# A minibinder against ribosome hibernation promoting factor

The target was bacterial ribosome hibernation promoting factor.

Target sequence: MNIQITSRKFKAKDSLKDYIYAEVGALDRLNDGINDIEVILSFENLKDSTKIAEIILPIPGKVLTAKENSDDFKKSVSAAVTKIEKQLSKIKTKVVDGKRSDRVERAAVSEEPPVVSPEEEEEEE

Starting binder: PSKEESEFVLYQAAADIEELDKEEATSFRNILKKVDDEEFYQKYYPLIKYFLEKLEKKLEKLQ

Predicted complex (target, then binder):
């Protein structure tokens, strides 16, 4: 897994980079399709010291994004990671729900054609 | 110092002033003291003043 950290107009210190590597790196255990993650650090407003962390996570078939701001880059990163974790959880659920063939198979296994049989309805026309 | 260098120092101080070491704090203080572009100074004056005061206090503690 490759983590690319981009900081706009400043250089992230090693302490912040290490925090990001740890927090963002933990996402790898949630999805085998994760190869690259981009983390973008910026300021919304320098005067207010509003610090933005944006995570861009491409996976097979889609790109997940999360953008959070706070008074601290580590807080913003942690919040963005939490948001990505929720999106990854929904993708695992969608893969399970993507077994629509299972739902169709269940309908077929529940013997939809013979039980409800059009036989009665056909007689009535 | 260039406008770009001075702006970088302001952003860097905003990001991690509490984690600056003595050499970094000395460099930032010196750069901000040497800002001579009037337009840049007027734009950033409250922040320049604020960070200069913080940097001077930090350097006194590191002495």
């Amino acid at each position: 897994m490759n983590i690319q950290i981009t900081s706009r107009k400043f250089k992230a210190k090693d302490s912040l980079k290490d925090y990001i590597y740890a927090e963002v790196g933990a996402l790898d255990r949630l999805n085998d399709g994760i190869n690259d993650i981009e983390v973008i650090l910026s300021f919304e407003n320098l005067k207010d010291s509003t610090k933005i962390a944006e995570i861009i996570l491409p996976i097979p078939g889609k790109v997940l994004t999360a953008k959070e701001n706070s008074d601290d880059f580590k807080k913003s990163v942690s919040a963005a990671v939490t948001k990505i974790e929720k999106q990854l959880s929904k993708i695992k659920t969608k893969v399970v729900d993507g077994k629509r063939s299972d739902r169709v198979e269940r309908a077929a296994v529940s013997e939809e054609p013979p039980v409800v049989s059009p036989e009665e309805e056909e007689e009535e026309e | 110092p260039s406008k770009e260098e001075s702006e970088f120092v302001l952003y860097q101080a905003a990001a991690d002033i509490e984690e600056l070491d003595k050499e970094e704090a000395t460099s930032f203080r010196n750069i901000l003291k040497k800002v001579d572009d009037e337009e840049f100074y007027q734009k950033y004056y409250p922040l320049i003043k604020y960070f200069l005061e913080k940097l001077e206090k930090k350097l006194e503690k590191l002495q």

All structures and binding outcomes described here were computed, and none was measured.

## The binder's loop at target K13 and S15

The first step swapped D16S in the binder, and the variant was predicted to bind less strongly than the starting design, which served as the template. D16 had rested against target K13, whereas the serine variant could not be placed on the target with confidence. Losing a negative charge beside a lysine may have mattered in this template, although no salt bridge had been modelled between them.

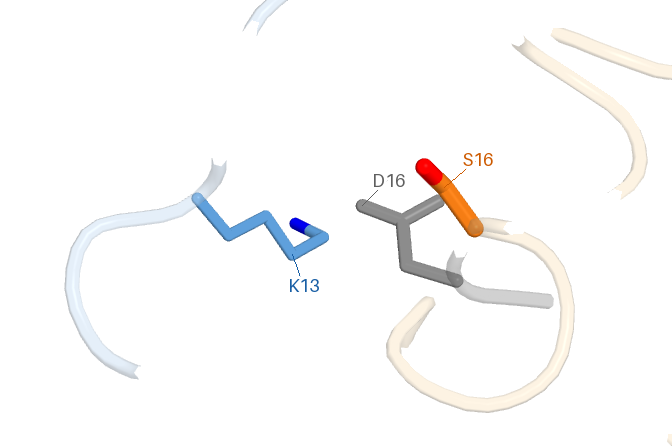
D16S laid onto the template's pose beside target K13, with the old side chain gray, the new one orange and target residues blue. Dashes in these pictures mark polar contacts in a single prediction; the text goes by what most predictions agree on, which may be fewer bonds.

The E19L variant was expected to hold the target less tightly than the template. Binder E19 had lain against target K13 and formed a hydrogen bond with target S15. A leucine side chain cannot make that bond, which may explain why no reliable pose emerged. The template kept E19.

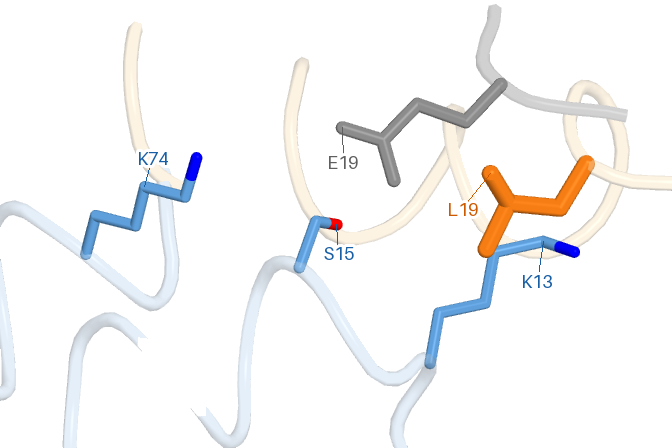
E19L laid onto the template's pose, with target K13, S15 and K74.

## Helix 1, helix 3 and the loop

The swap E7D, in helix 1, lowered the predicted affinity and was dropped. Binder E7 had formed a salt bridge with target K9, and with aspartate the binding pose became uncertain. Aspartate keeps the charge but is one carbon shorter, so reach probably counted as well as charge.

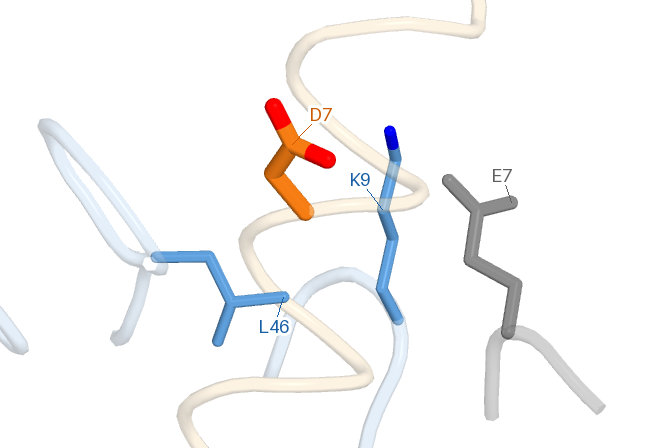
E7D laid onto the template's pose, with target K9 and L46.

P46S, in the binder's helix 3, pushed modelled binding upward. Neither proline nor serine made steady contact with the target, so the contacts did not explain the gain. Proline lacks the backbone NH used in helical hydrogen bonding, and removing it may have settled the helix carrying binder L47, which lay against target L46 and K47. This variant became the template.

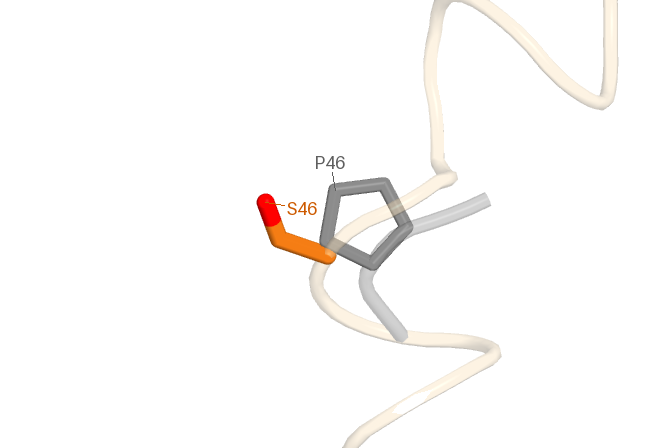
P46S in the binder, with no target residue close enough to be drawn.

The next step assessed E19D, and predicted binding was weaker than the template's. Binder D19 kept a hydrogen bond to target S15, but met target K13 through a hydrogen bond from its own backbone in place of the glutamate's packing. Together with E19L, this suggested that the site suited a side chain that was both polar and long. E19 stayed.

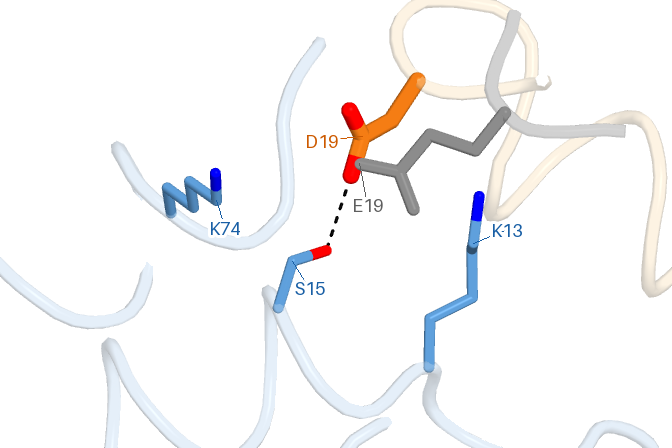
E19D with target K13, S15 and K74.

## Helix 1 against target K9, F10, K11 and F43

The Q12W variant was computed to bind far less tightly than the template and was set aside. Binder Q12 had formed a hydrogen bond with the backbone of target K11, while the tryptophan variant had no dependable pose. Glutamine's flexible amide is well suited to pairing with an exposed backbone, and a bulky, rigid indole probably could not take its place.

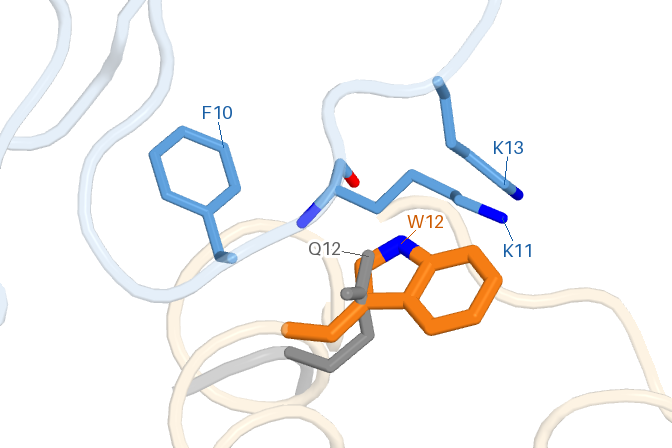
Q12W with target F10, K11 and K13.

The swap Y11R cut the predicted affinity sharply, so the tyrosine was kept. Binder Y11 had packed against target K9, F43 and L46, its ring suiting the two hydrophobic side chains and the lysine's hydrocarbon stem. Arginine left the binder's placement in doubt, plausibly because it removed the ring and brought a positive charge next to K9.

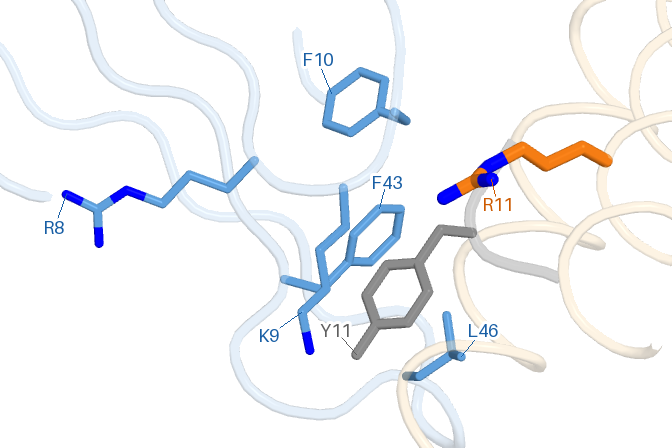
Y11R laid onto the template's pose, with target R8, K9, F10, F43 and L46.

F8Q moved computed binding downward and was not retained. Binder F8 had packed against target F10, whereas glutamine only grazed target K9, F10 and K11. Elsewhere, the backbone of binder E19 gained a hydrogen bond to target K13, but this evidently did not make up for the lost contact between aromatic rings.

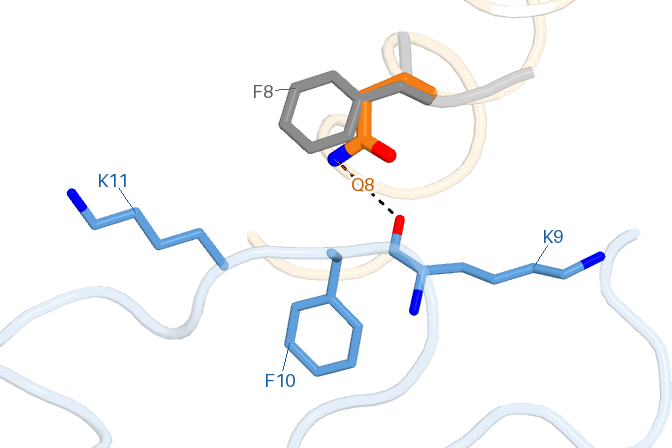
F8Q with target K9, F10 and K11.

When E7K was assessed, the variant was predicted to bind far less strongly than the template. The salt bridge from binder E7 to target K9 gave way to an uncertain pose, probably because one lysine now faced another. Reversing the charge thus appeared more costly than shortening the side chain had been, and E7 remained.

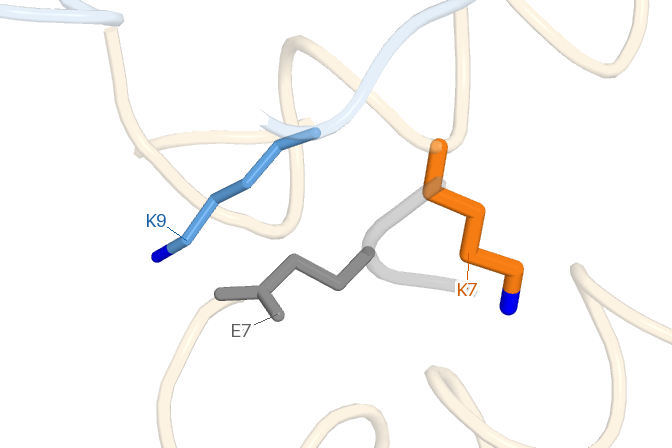
E7K laid onto the template's pose, with target K9.

The L10A variant was expected to hold the target much less tightly than the template and was discarded. Binder L10 had only brushed target L46, yet the alanine variant could not be positioned reliably. So light a contact hardly explained the loss. The leucine may also have supported the binder's own fold.

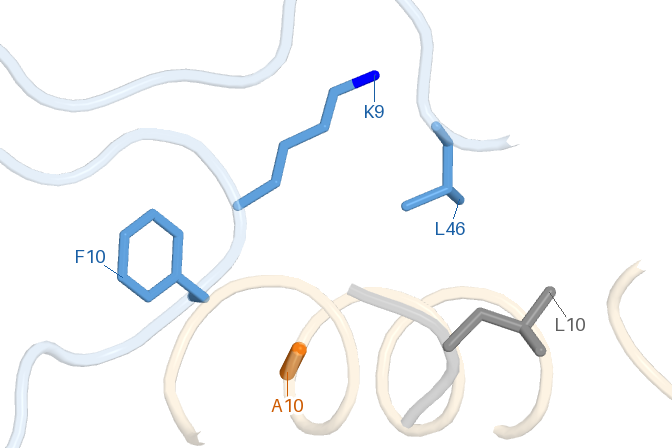
L10A laid onto the template's pose, with target K9, F10 and L46.

The swap A14S greatly reduced the modelled affinity, and the alanine was kept. Binder A14 had sat against target F43, with its backbone hydrogen-bonded to target K51. The serine variant yielded no trustworthy pose. Serine adds only a hydroxyl, but that polar group probably fitted poorly against a phenyl ring, and serine also favors a helix less than alanine does.

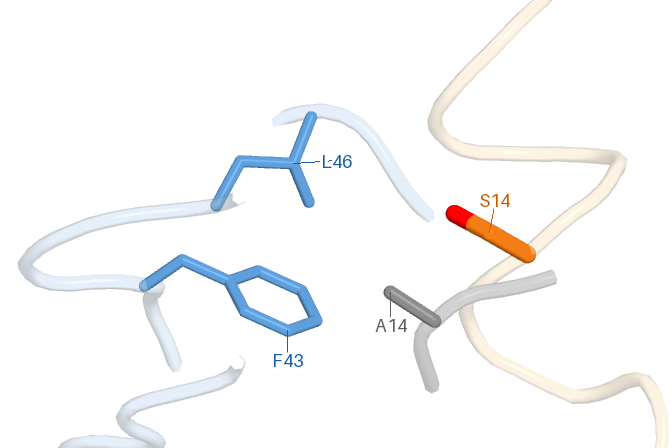
A14S laid onto the template's pose, with target F43 and L46.

## The loop around target K13

D16K drove predicted binding steeply downward and was dropped. Binder D16 had packed against target K13, and with lysine there the pose was no longer dependable. A long, positive side chain was probably repelled by target K13 and the nearby target K11.

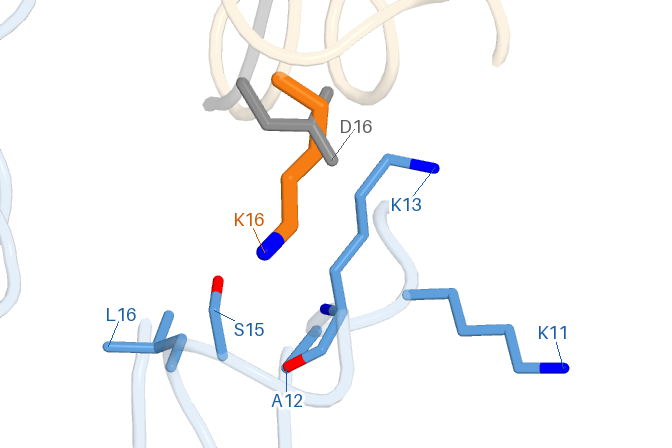
D16K laid onto the template's pose, with target K11, A12, K13, S15 and L16.

The next step assessed L20F, which was predicted to bind more strongly than the template. Binder position 20 made only glancing contact with target K13 both before and after the swap, so the contacts gave no clear reason. The larger ring may have steadied the loop or offered more surface to the lysine's stem. The variant became the template, now carrying P46S and L20F.

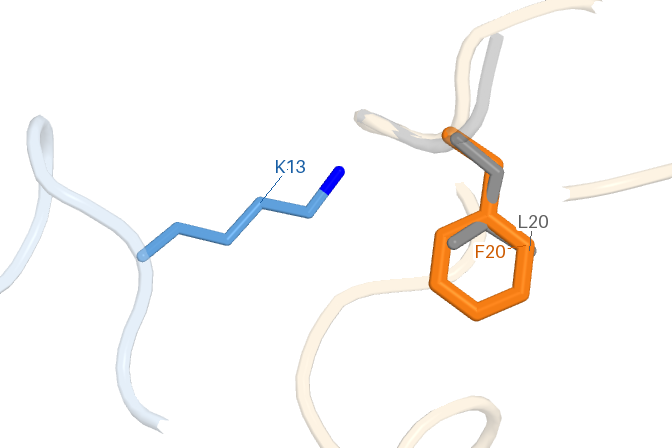
L20F with target K13.

D16S was then made on this template, and the variant was computed to bind more tightly. Binder S16 lay against target K13 just as aspartate had, so the negative charge was not essential to that contact. The same swap had fared worse in the starting design, which suggested that its effect depended on P46S, L20F or both. Given the D16K result, the position seemed to suit a short side chain without positive charge. S16 was carried into the template.

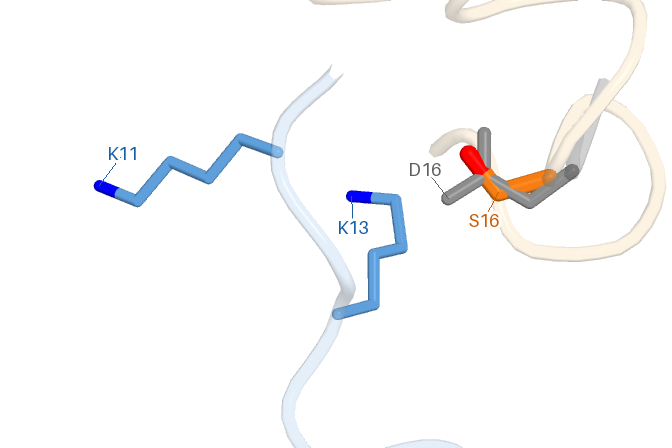
D16S with target K11 and K13.

The swap E19D, repeated on the updated template, lowered the predicted affinity. This time binder D19 kept both the packing against target K13 and the hydrogen bond to target S15, and binder Y44 gained contact with target K47. The contacts therefore did not account for the loss, although the shorter side chain may have made the same interactions with poorer geometry. E19 was retained.

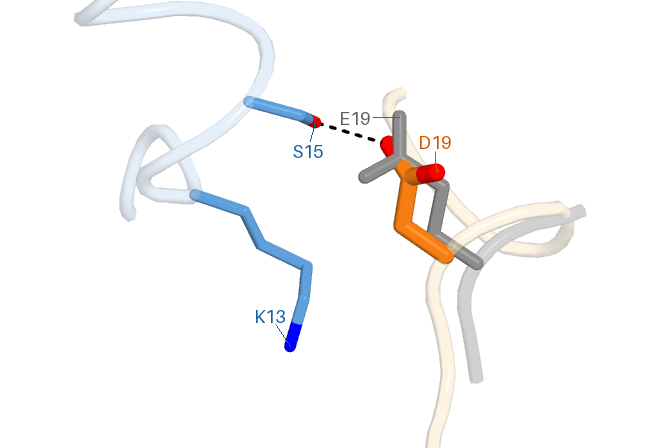
E19D with target K13 and S15.

F20L, which restored the original leucine, pushed modelled binding downward. In the template containing S16, binder F20 had packed against target K13, whereas leucine scarcely reached it. This supported the inference that the broad ring gave the lysine's stem a better surface, and F20 stayed.

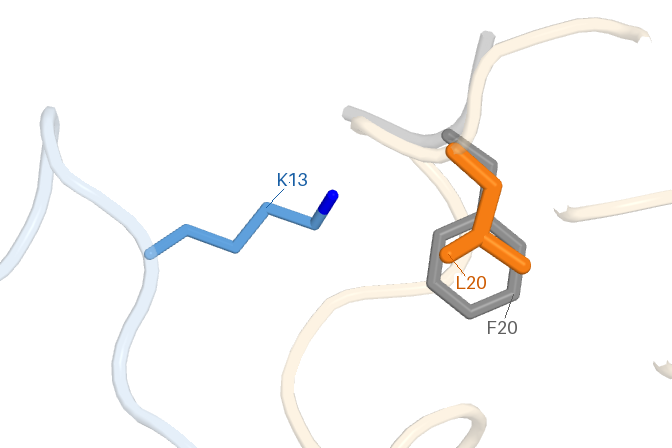
F20L with target K13.

## The whole interface

The best design combined D16S, L20F and P46S. It was predicted to bind far more strongly than the starting design, and its interface was modelled with confidence.

Final binder: PSKEESEFVLYQAAASIEEFDKEEATSFRNILKKVDDEEFYQKYYSLIKYFLEKLEKKLEKLQ

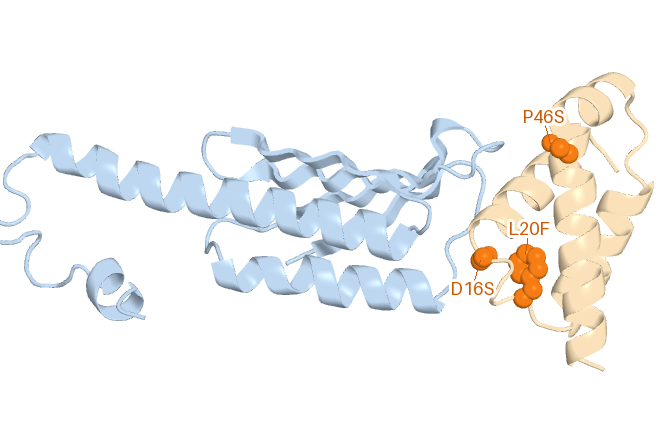
The whole final complex, with the target pale blue, the binder pale orange and the side chains that differ from the start as orange spheres.

The predictions favored a binder that covered the target's hydrophobic F10, F43 and L46 while accommodating the surrounding lysines. Helix 1 carried much of this interface. It was best served by aromatic rings at binder F8 and Y11, a small nonpolar A14 against target F43, and a large nonpolar L10. Its preferred polar residues were Q12, an amide for the backbone of target K11, and E7, a long acid beside target K9, although E7 showed packing rather than a salt bridge in the final model.

Around target K13, the predictions favored a long, polar E19 that also reached target S15, an aromatic F20, and a small S16 once F20 and S46 were present. In helix 3, serine was preferred to proline at binder position 46. Other binder residues made contacts in the final model but were never varied: A15 with target F10, F43 and F73, E24 in a salt bridge with target K13, Y44 with target L46, and L47 with target L46 and K47.

The predictions argued against positive charges at binder positions 7, 11 and 16, shortened acids at 7 and 19, and leucine at 19 or 20. They also disfavored polar replacements at 8 and 14, a bulky ring at 12, and trimming the side chain at 10.